Nanobody designs against a Phenylobacterium DUF6894 domain

The surface covered by the nanobody ran across helix, strand and loop on a DUF6894 domain-containing protein from Phenylobacterium sp., and mixed hydrophobic side chains with charged, mostly acidic ones. All structures and binding outcomes here were computed, not measured.

Target sequence: MSRYYFHVQNGGLLKDEEGTDLEHADAARIEAAKLLGQLVAERPEDIWLGDAFTITVKDDAGLTMFLLDLAVTTSSAAPPCRLTRR

Starting nanobody: QVQLVESGGGLAQAGGSLRLSCAASGRISRHSIMAWFRQPPGKEREFVAAGTHTLRSTYYADSVKGRFTISRDNAKNTVYLQMNSLKPEDTAVYYCAAGLTFDPYDPDEYSYWGQGTQVTVSS

Structure prediction before any mutation:
């Protein structure tokens, strides 16, 4: 069991002050993937408005274990985006 | 996917107490913040209180600090607002909110909202 912290950056920073106890880093990889899915589901407009989603996972010593980045690429053929933040 | 249902509102006298409950149906992420907002008559919705999953971090509007306490029962998927020393100025519709928010104070950052419960405080 180790404690992992899942910080989210999307224009601003959401610091994870609580952390989550997980058996090992592979469980933290799965948790980061689930968190990214939840962010996209809750904030689908945000990924289209130029803000990158980055989840930085740190251990209890403050060491960065890995980053999970979401990137989108739009073709020049696509119509202009008309989405706005909620 | 997630529904929030507030209860516990009603009429109180100044100096009295009420306890609001917000039951969530469906899955709330452990990374979500749950919050209480209120809308006084004729005014914009304003922040009241918020807390993280285990309440390691809590946030209160200055106007309610020391009088209101947020708490949670994670087994029941329910957040509470204990409102003590009520004032007529606390009269409002109270809303429960939840979401993966970057600013706990900003109502636009929350994805899920309840329908609200009326709290009326008479002098």
């Amino acid at each position: 069991m180790s404690r992992y912290y899942f910080h989210v950056q999307n224009g601003g920073l959401l610091k994870d002050e609580e952390g989550t106890d997980l058996e090992h880093a592979d469980a933290a990889r799965i948790e980061a993937a689930k968190l990214l899915g939840q962010l996209v589901a809750e904030r689908p407009e945000d990924i289209w408005l130029g803000d990158a989603f980055t989840i930085t996972v740190k251990d209890d010593a403050g060491l960065t274990m890995f980053l999970l980045d979401l990137a989108v690429t739009t073709s020049s053929a696509a119509p202009p985006c008309r989405l706005t933040r909620r | 996917q997630v529904q929030l249902v507030e209860s516990g509102g009603g009429l109180a006298q100044a100096g009295g107490s009420l306890r609001l409950s917000c039951a969530a149906s469906g899955r709330i992420s452990r990374h979500s913040i749950m919050a209480w907002f209120r809308q006084p008559p004729g005014k914009e919705r304003e922040f009241v209180a918020a807390g993280t999953h285990t309440l390691r971090s809590t946030y209160y509007a200055d106007s309610v600090k020391g009088r209101f306490t947020i708490s949670r029962d994670n087994a029941k998927n329910t957040v509470y607002l204990q409102m003590n020393s009520l004032k007529p100025e606390d009269t409002a519709v109270y809303y429960c909110a939840a979401g993966l928010t970057f600013d706990p104070y900003d109502p636009d950052e929350y994805s899920y909202w309840g329908q609200g419960t009326q709290v009326t405080v008479s002098s």

Residues were numbered sequentially along each chain, without an antibody numbering scheme. Every change was made in the binder, on the current lead, which at first was the starting nanobody.

The first design carried R30Y in CDR1, where arginine lay against target T20 and formed a salt bridge with target E31. Once R30Y was introduced, the nanobody became a weaker binder in the prediction. No reliable pose emerged, but neutral tyrosine could not have kept the charge pairing, a likely cost.

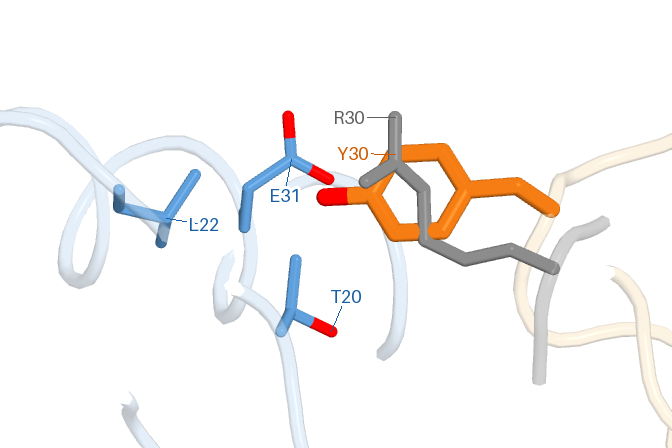
R30Y beside target T20, L22 and E31, with the old side chain gray, the new one orange and target residues blue. Only one of the repeated predictions is pictured each time, with dashes for its possible hydrogen bonds; the text goes by what most predictions agree on, which may be fewer bonds.

Y112G removed a CDR3 ring that rested on target E42. The mutant was expected to bind less avidly than the current lead. Its placement was uncertain; glycine presumably left E42 less covered and loosened the loop.

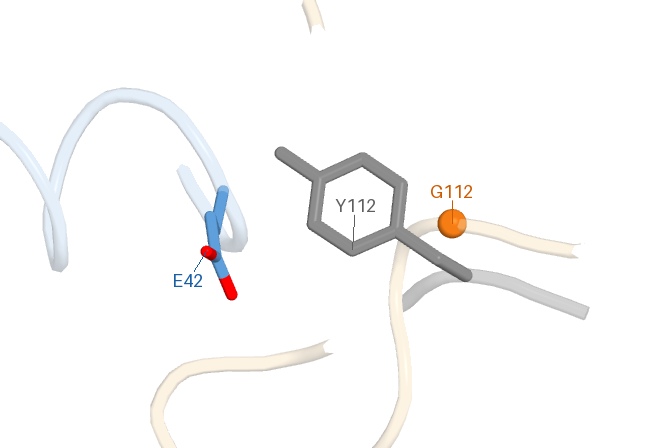
Y112G beside target E42.

L100T altered a CDR3 leucine that nestled among target L35, Q38, L39 and E42 while its backbone hydrogen-bonded to E42 and R43. What the change produced was much weaker predicted binding, with no dependable pose. Shorter and more polar, threonine probably could not fill this partly hydrophobic patch of helix.

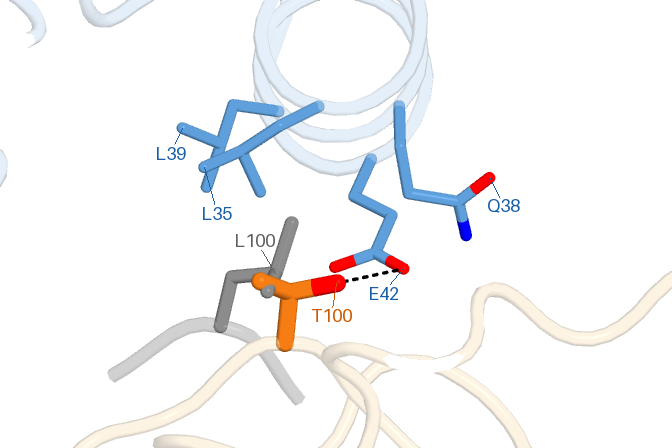
L100T with target L35, Q38, L39 and E42.

S111L replaced a CDR3 serine that touched target E42 and hydrogen-bonded to its backbone. With leucine there, the modelled nanobody became a far weaker binder and could not be placed with confidence. Losing the hydroxyl, or adding bulk at such close quarters, may have been responsible.

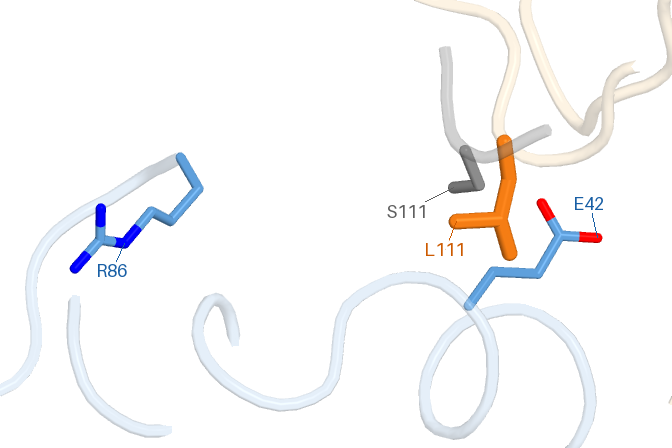
S111L near target E42 and R86.

H31R changed the binder's CDR1 histidine, which lay against target F6 and L35 and hydrogen-bonded to target E31. This mutant was predicted to bind much less avidly than the current lead. The pose was unresolved, but a long, charged arginine plausibly suited the hydrophobic neighbours less well than a compact ring, despite the nearby acid.

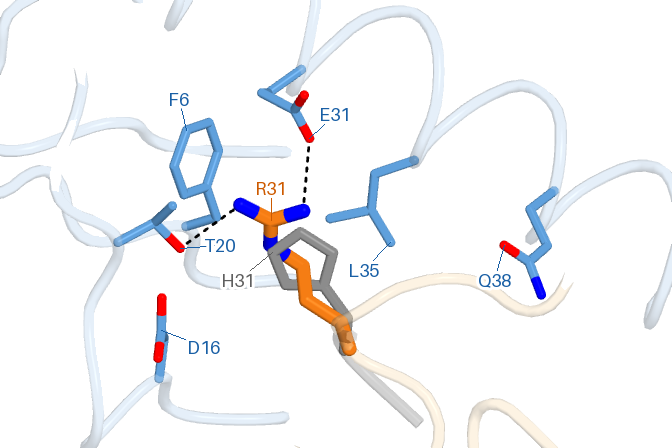
H31R among target F6, D16, T20, E31, L35 and Q38.

S29Y, also in CDR1, replaced a serine hydrogen-bonded to target Q38. The computed result was weaker binding, without a trustworthy pose. Tyrosine's hydroxyl sits much farther from the backbone and may have been unable to make the same bond.

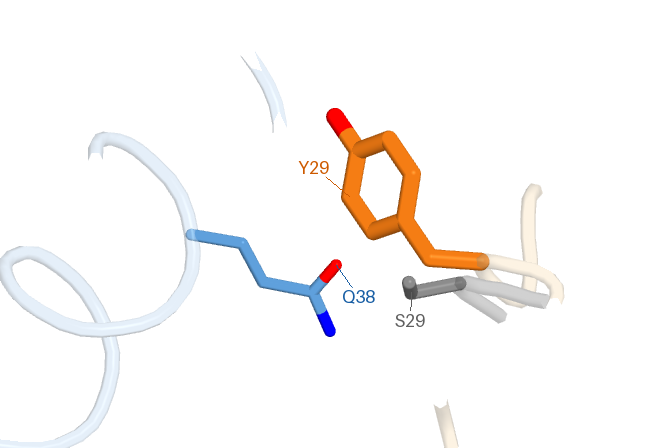
S29Y beside target Q38.

D108K reversed the charge of a CDR3 residue that leaned on target R86. Once it was introduced, the nanobody became a tighter binder by prediction. Lysine leaned on R86 too, so the contacts did not explain the gain, and charge alone would have suggested the opposite. This design became the current lead.

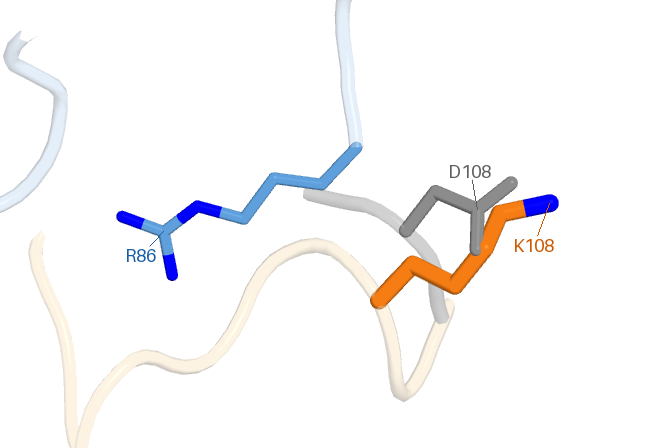
D108K beside target R86.

T101L changed a CDR3 threonine that only grazed target L14 and R43. The mutant was expected to bind far less avidly than the current lead, and its pose was unreliable. With so little direct contact to lose, leucine may have crowded or reshaped the loop between binder L100 and F102.

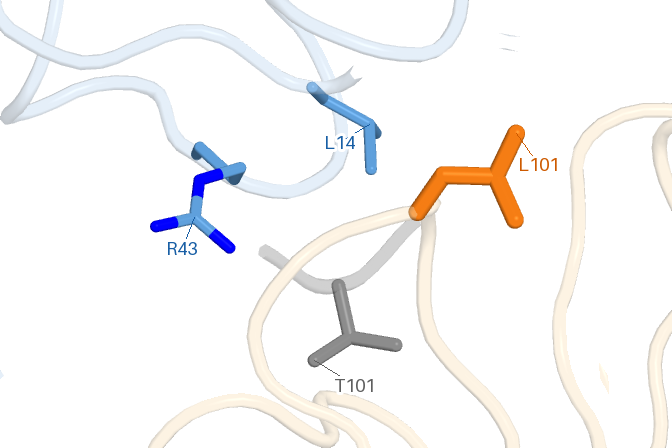
T101L laid onto the earlier design's pose, with target L14 and R43.

F102S removed the CDR3 ring that sat against target V8, L14 and R43. What followed was a large drop in predicted binding. No firm pose was found, but a small polar serine would likely have left this hydrophobic patch uncovered.

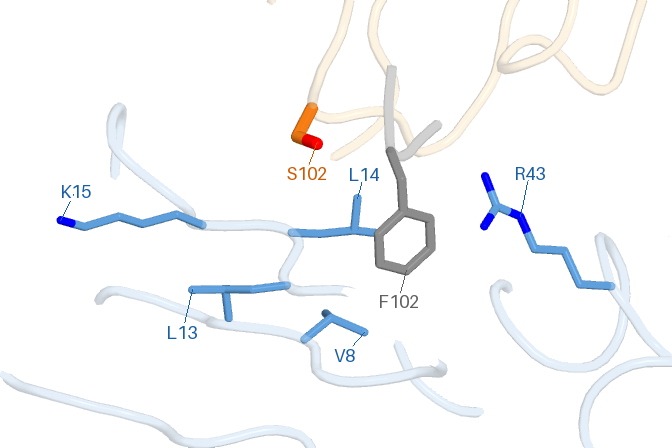
F102S with target V8, L13, L14, K15 and R43.

T52Y put an aromatic ring in CDR2, where threonine rested on target E18. With it, the modelled nanobody became a much weaker binder. There was no credible pose to inspect, and the cause remained unclear.

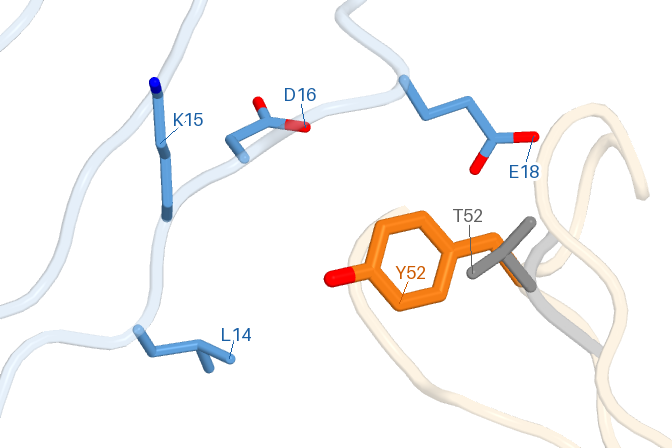
T52Y near target L14, K15, D16 and E18.

L100G removed the side chain that contacted target L35, Q38, L39 and E42. This mutant was predicted to bind far less avidly than the current lead, and its position on the target was uncertain. Glycine, like threonine, still had the backbone groups for hydrogen bonding, so both results pointed to a need for leucine's hydrophobic bulk.

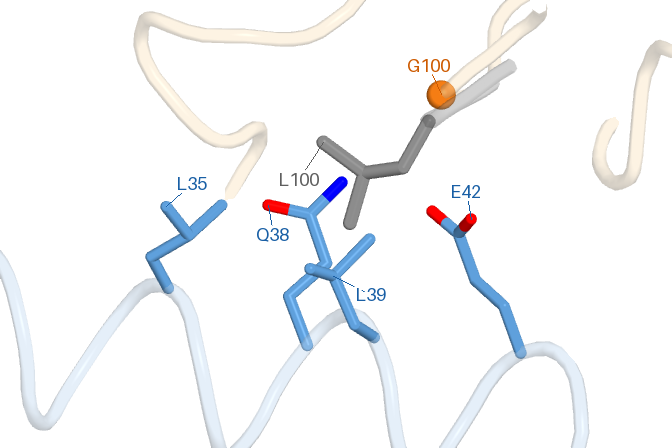
L100G with target L35, Q38, L39 and E42.

E109D shortened the CDR3 acid that formed a salt bridge with target R43. What it produced was tighter computed binding. Aspartate kept the bridge, and perhaps held it with less flexibility, though the contacts showed no clear difference. The change joined D108K in the current lead.

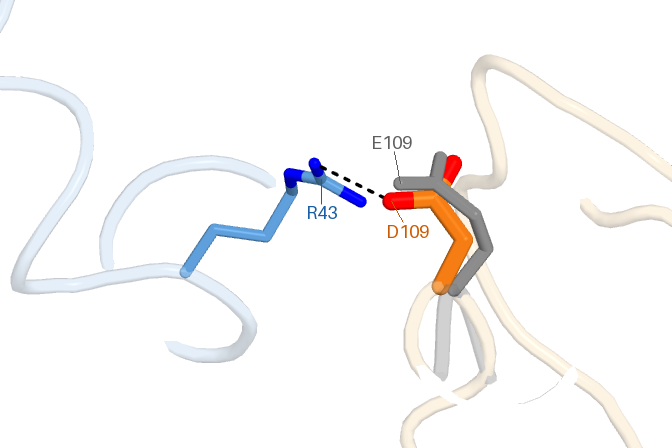
E109D beside target R43.

T101V swapped a hydroxyl for a methyl group on the residue that brushed target L14 and R43. The nanobody became neither an appreciably tighter nor a weaker binder in the model. Valine brushed the same pair, while a hydrogen bond from binder S57 to target E17 disappeared. Valine shares threonine's compact, beta-branched shape and leucine does not, suggesting that shape mattered more than polarity here. The current lead kept threonine.

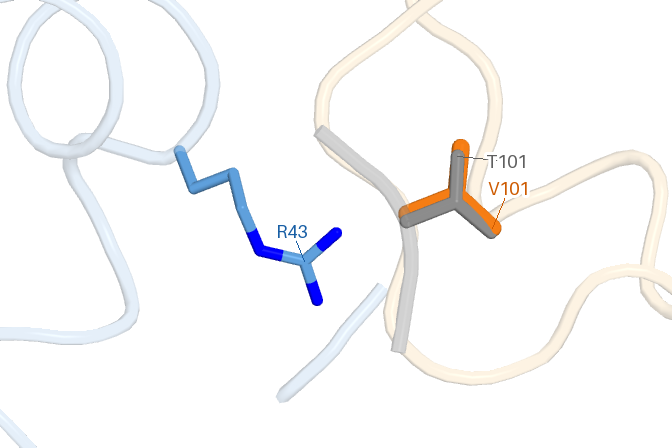
T101V beside target R43.

S57A removed the CDR2 hydroxyl that hydrogen-bonded to target E17. The mutant was expected to bind more avidly than the current lead. Alanine only skimmed target E17 and E18, but contacts shifted elsewhere. Binder R56 came against the like-charged target R3, and binder D109 gained a backbone hydrogen bond to R43. Meanwhile binder H53 lost its backbone bond to E18, L100 left target L35, and K108 left target R86. The gain may have come from this resettling, though no single contact explained it. S57A was carried forward.

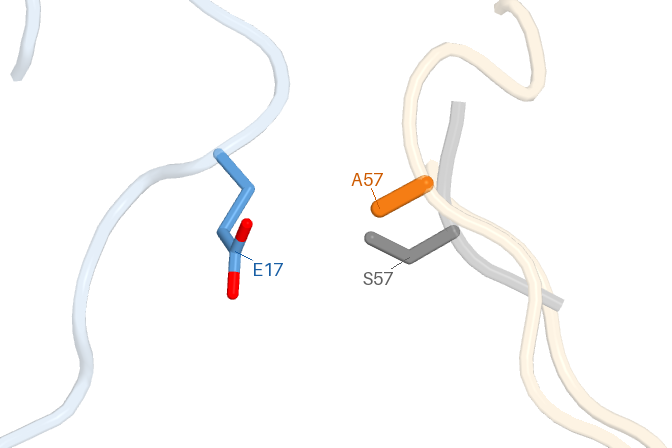
S57A beside target E17.

F102V shrank the side chain that now spanned target V8, N10, G12, L14 and R43. The outcome was weaker predicted binding. Valine barely reached L14, and the salt bridge from binder D109 to R43 was lost. Binder T101 picked up target V8 and L14, and L100 regained L35, apparently without making up the difference. Together with F102S, this suggested that the site needed a broad side chain as well as a hydrophobic one.

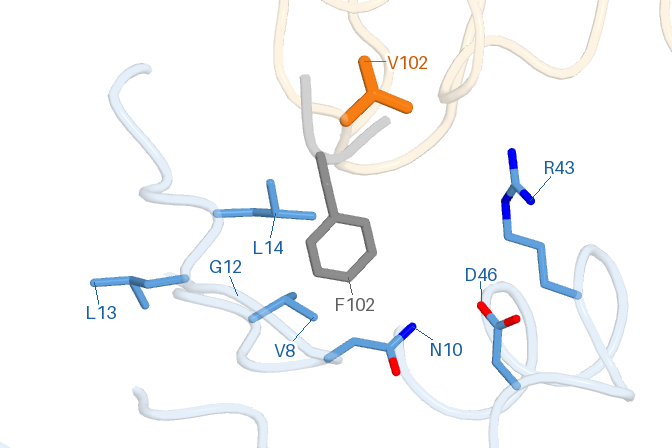
F102V with target V8, N10, G12, L13, L14, R43 and D46.

T52W replaced the threonine that now both touched and hydrogen-bonded to target E18. Once it was introduced, the modelled nanobody bound about as tightly as before. Tryptophan lost that bond but spread over target L14, D16 and E18, and binder Y59 gained a hydrogen bond to E17, perhaps an even trade. Bulk alone therefore could not explain the tyrosine result. The change was not kept.

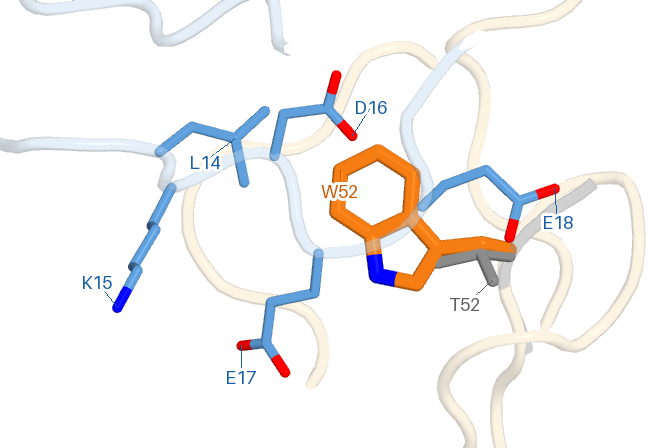
T52W with target L14, K15, D16, E17 and E18.

The best design overall combined S57A, D108K and E109D. It was predicted to bind far better than the starting nanobody, with moderate confidence in its interface.

Final nanobody: QVQLVESGGGLAQAGGSLRLSCAASGRISRHSIMAWFRQPPGKEREFVAAGTHTLRATYYADSVKGRFTISRDNAKNTVYLQMNSLKPEDTAVYYCAAGLTFDPYDPKDYSYWGQGTQVTVSS

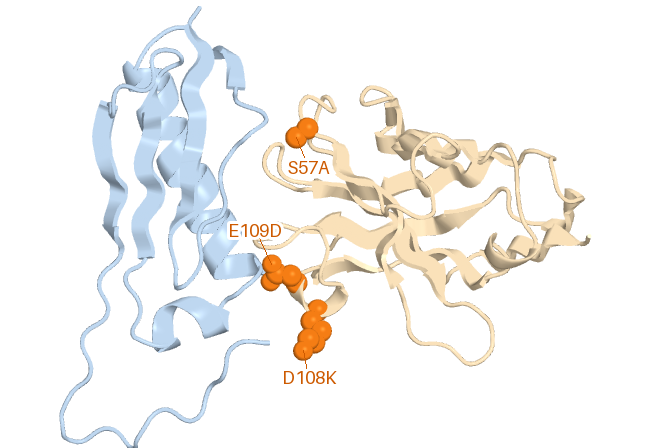
The final complex, with the target pale blue, the binder pale orange and side chains that differ from the start as orange spheres.

The predictions favored two hydrophobic anchors in the binder's CDR3: leucine at 100 against the target helix around L39, and phenylalanine at 102 over target V8 and L14. Between them, position 101 suited a compact, beta-branched residue. Around target E42 and R43, they favored aspartate at binder 109, serine at 111 and tyrosine at 112. In CDR1, the preferred residues were serine at 29 for target Q38, arginine at 30 near T20, and histidine at 31 against F6, L35 and E31. CDR2 held target E18 through binder T52, H53, T54 and R56, with tryptophan tolerated at 52. Alanine at 57 and lysine at 108 were favored for less evident reasons. The changes to avoid, by these predictions, were shrinking either anchor, removing the ring at 112, and placing tyrosine at 29, 30 or 52, arginine at 31, or leucine at 101 or 111.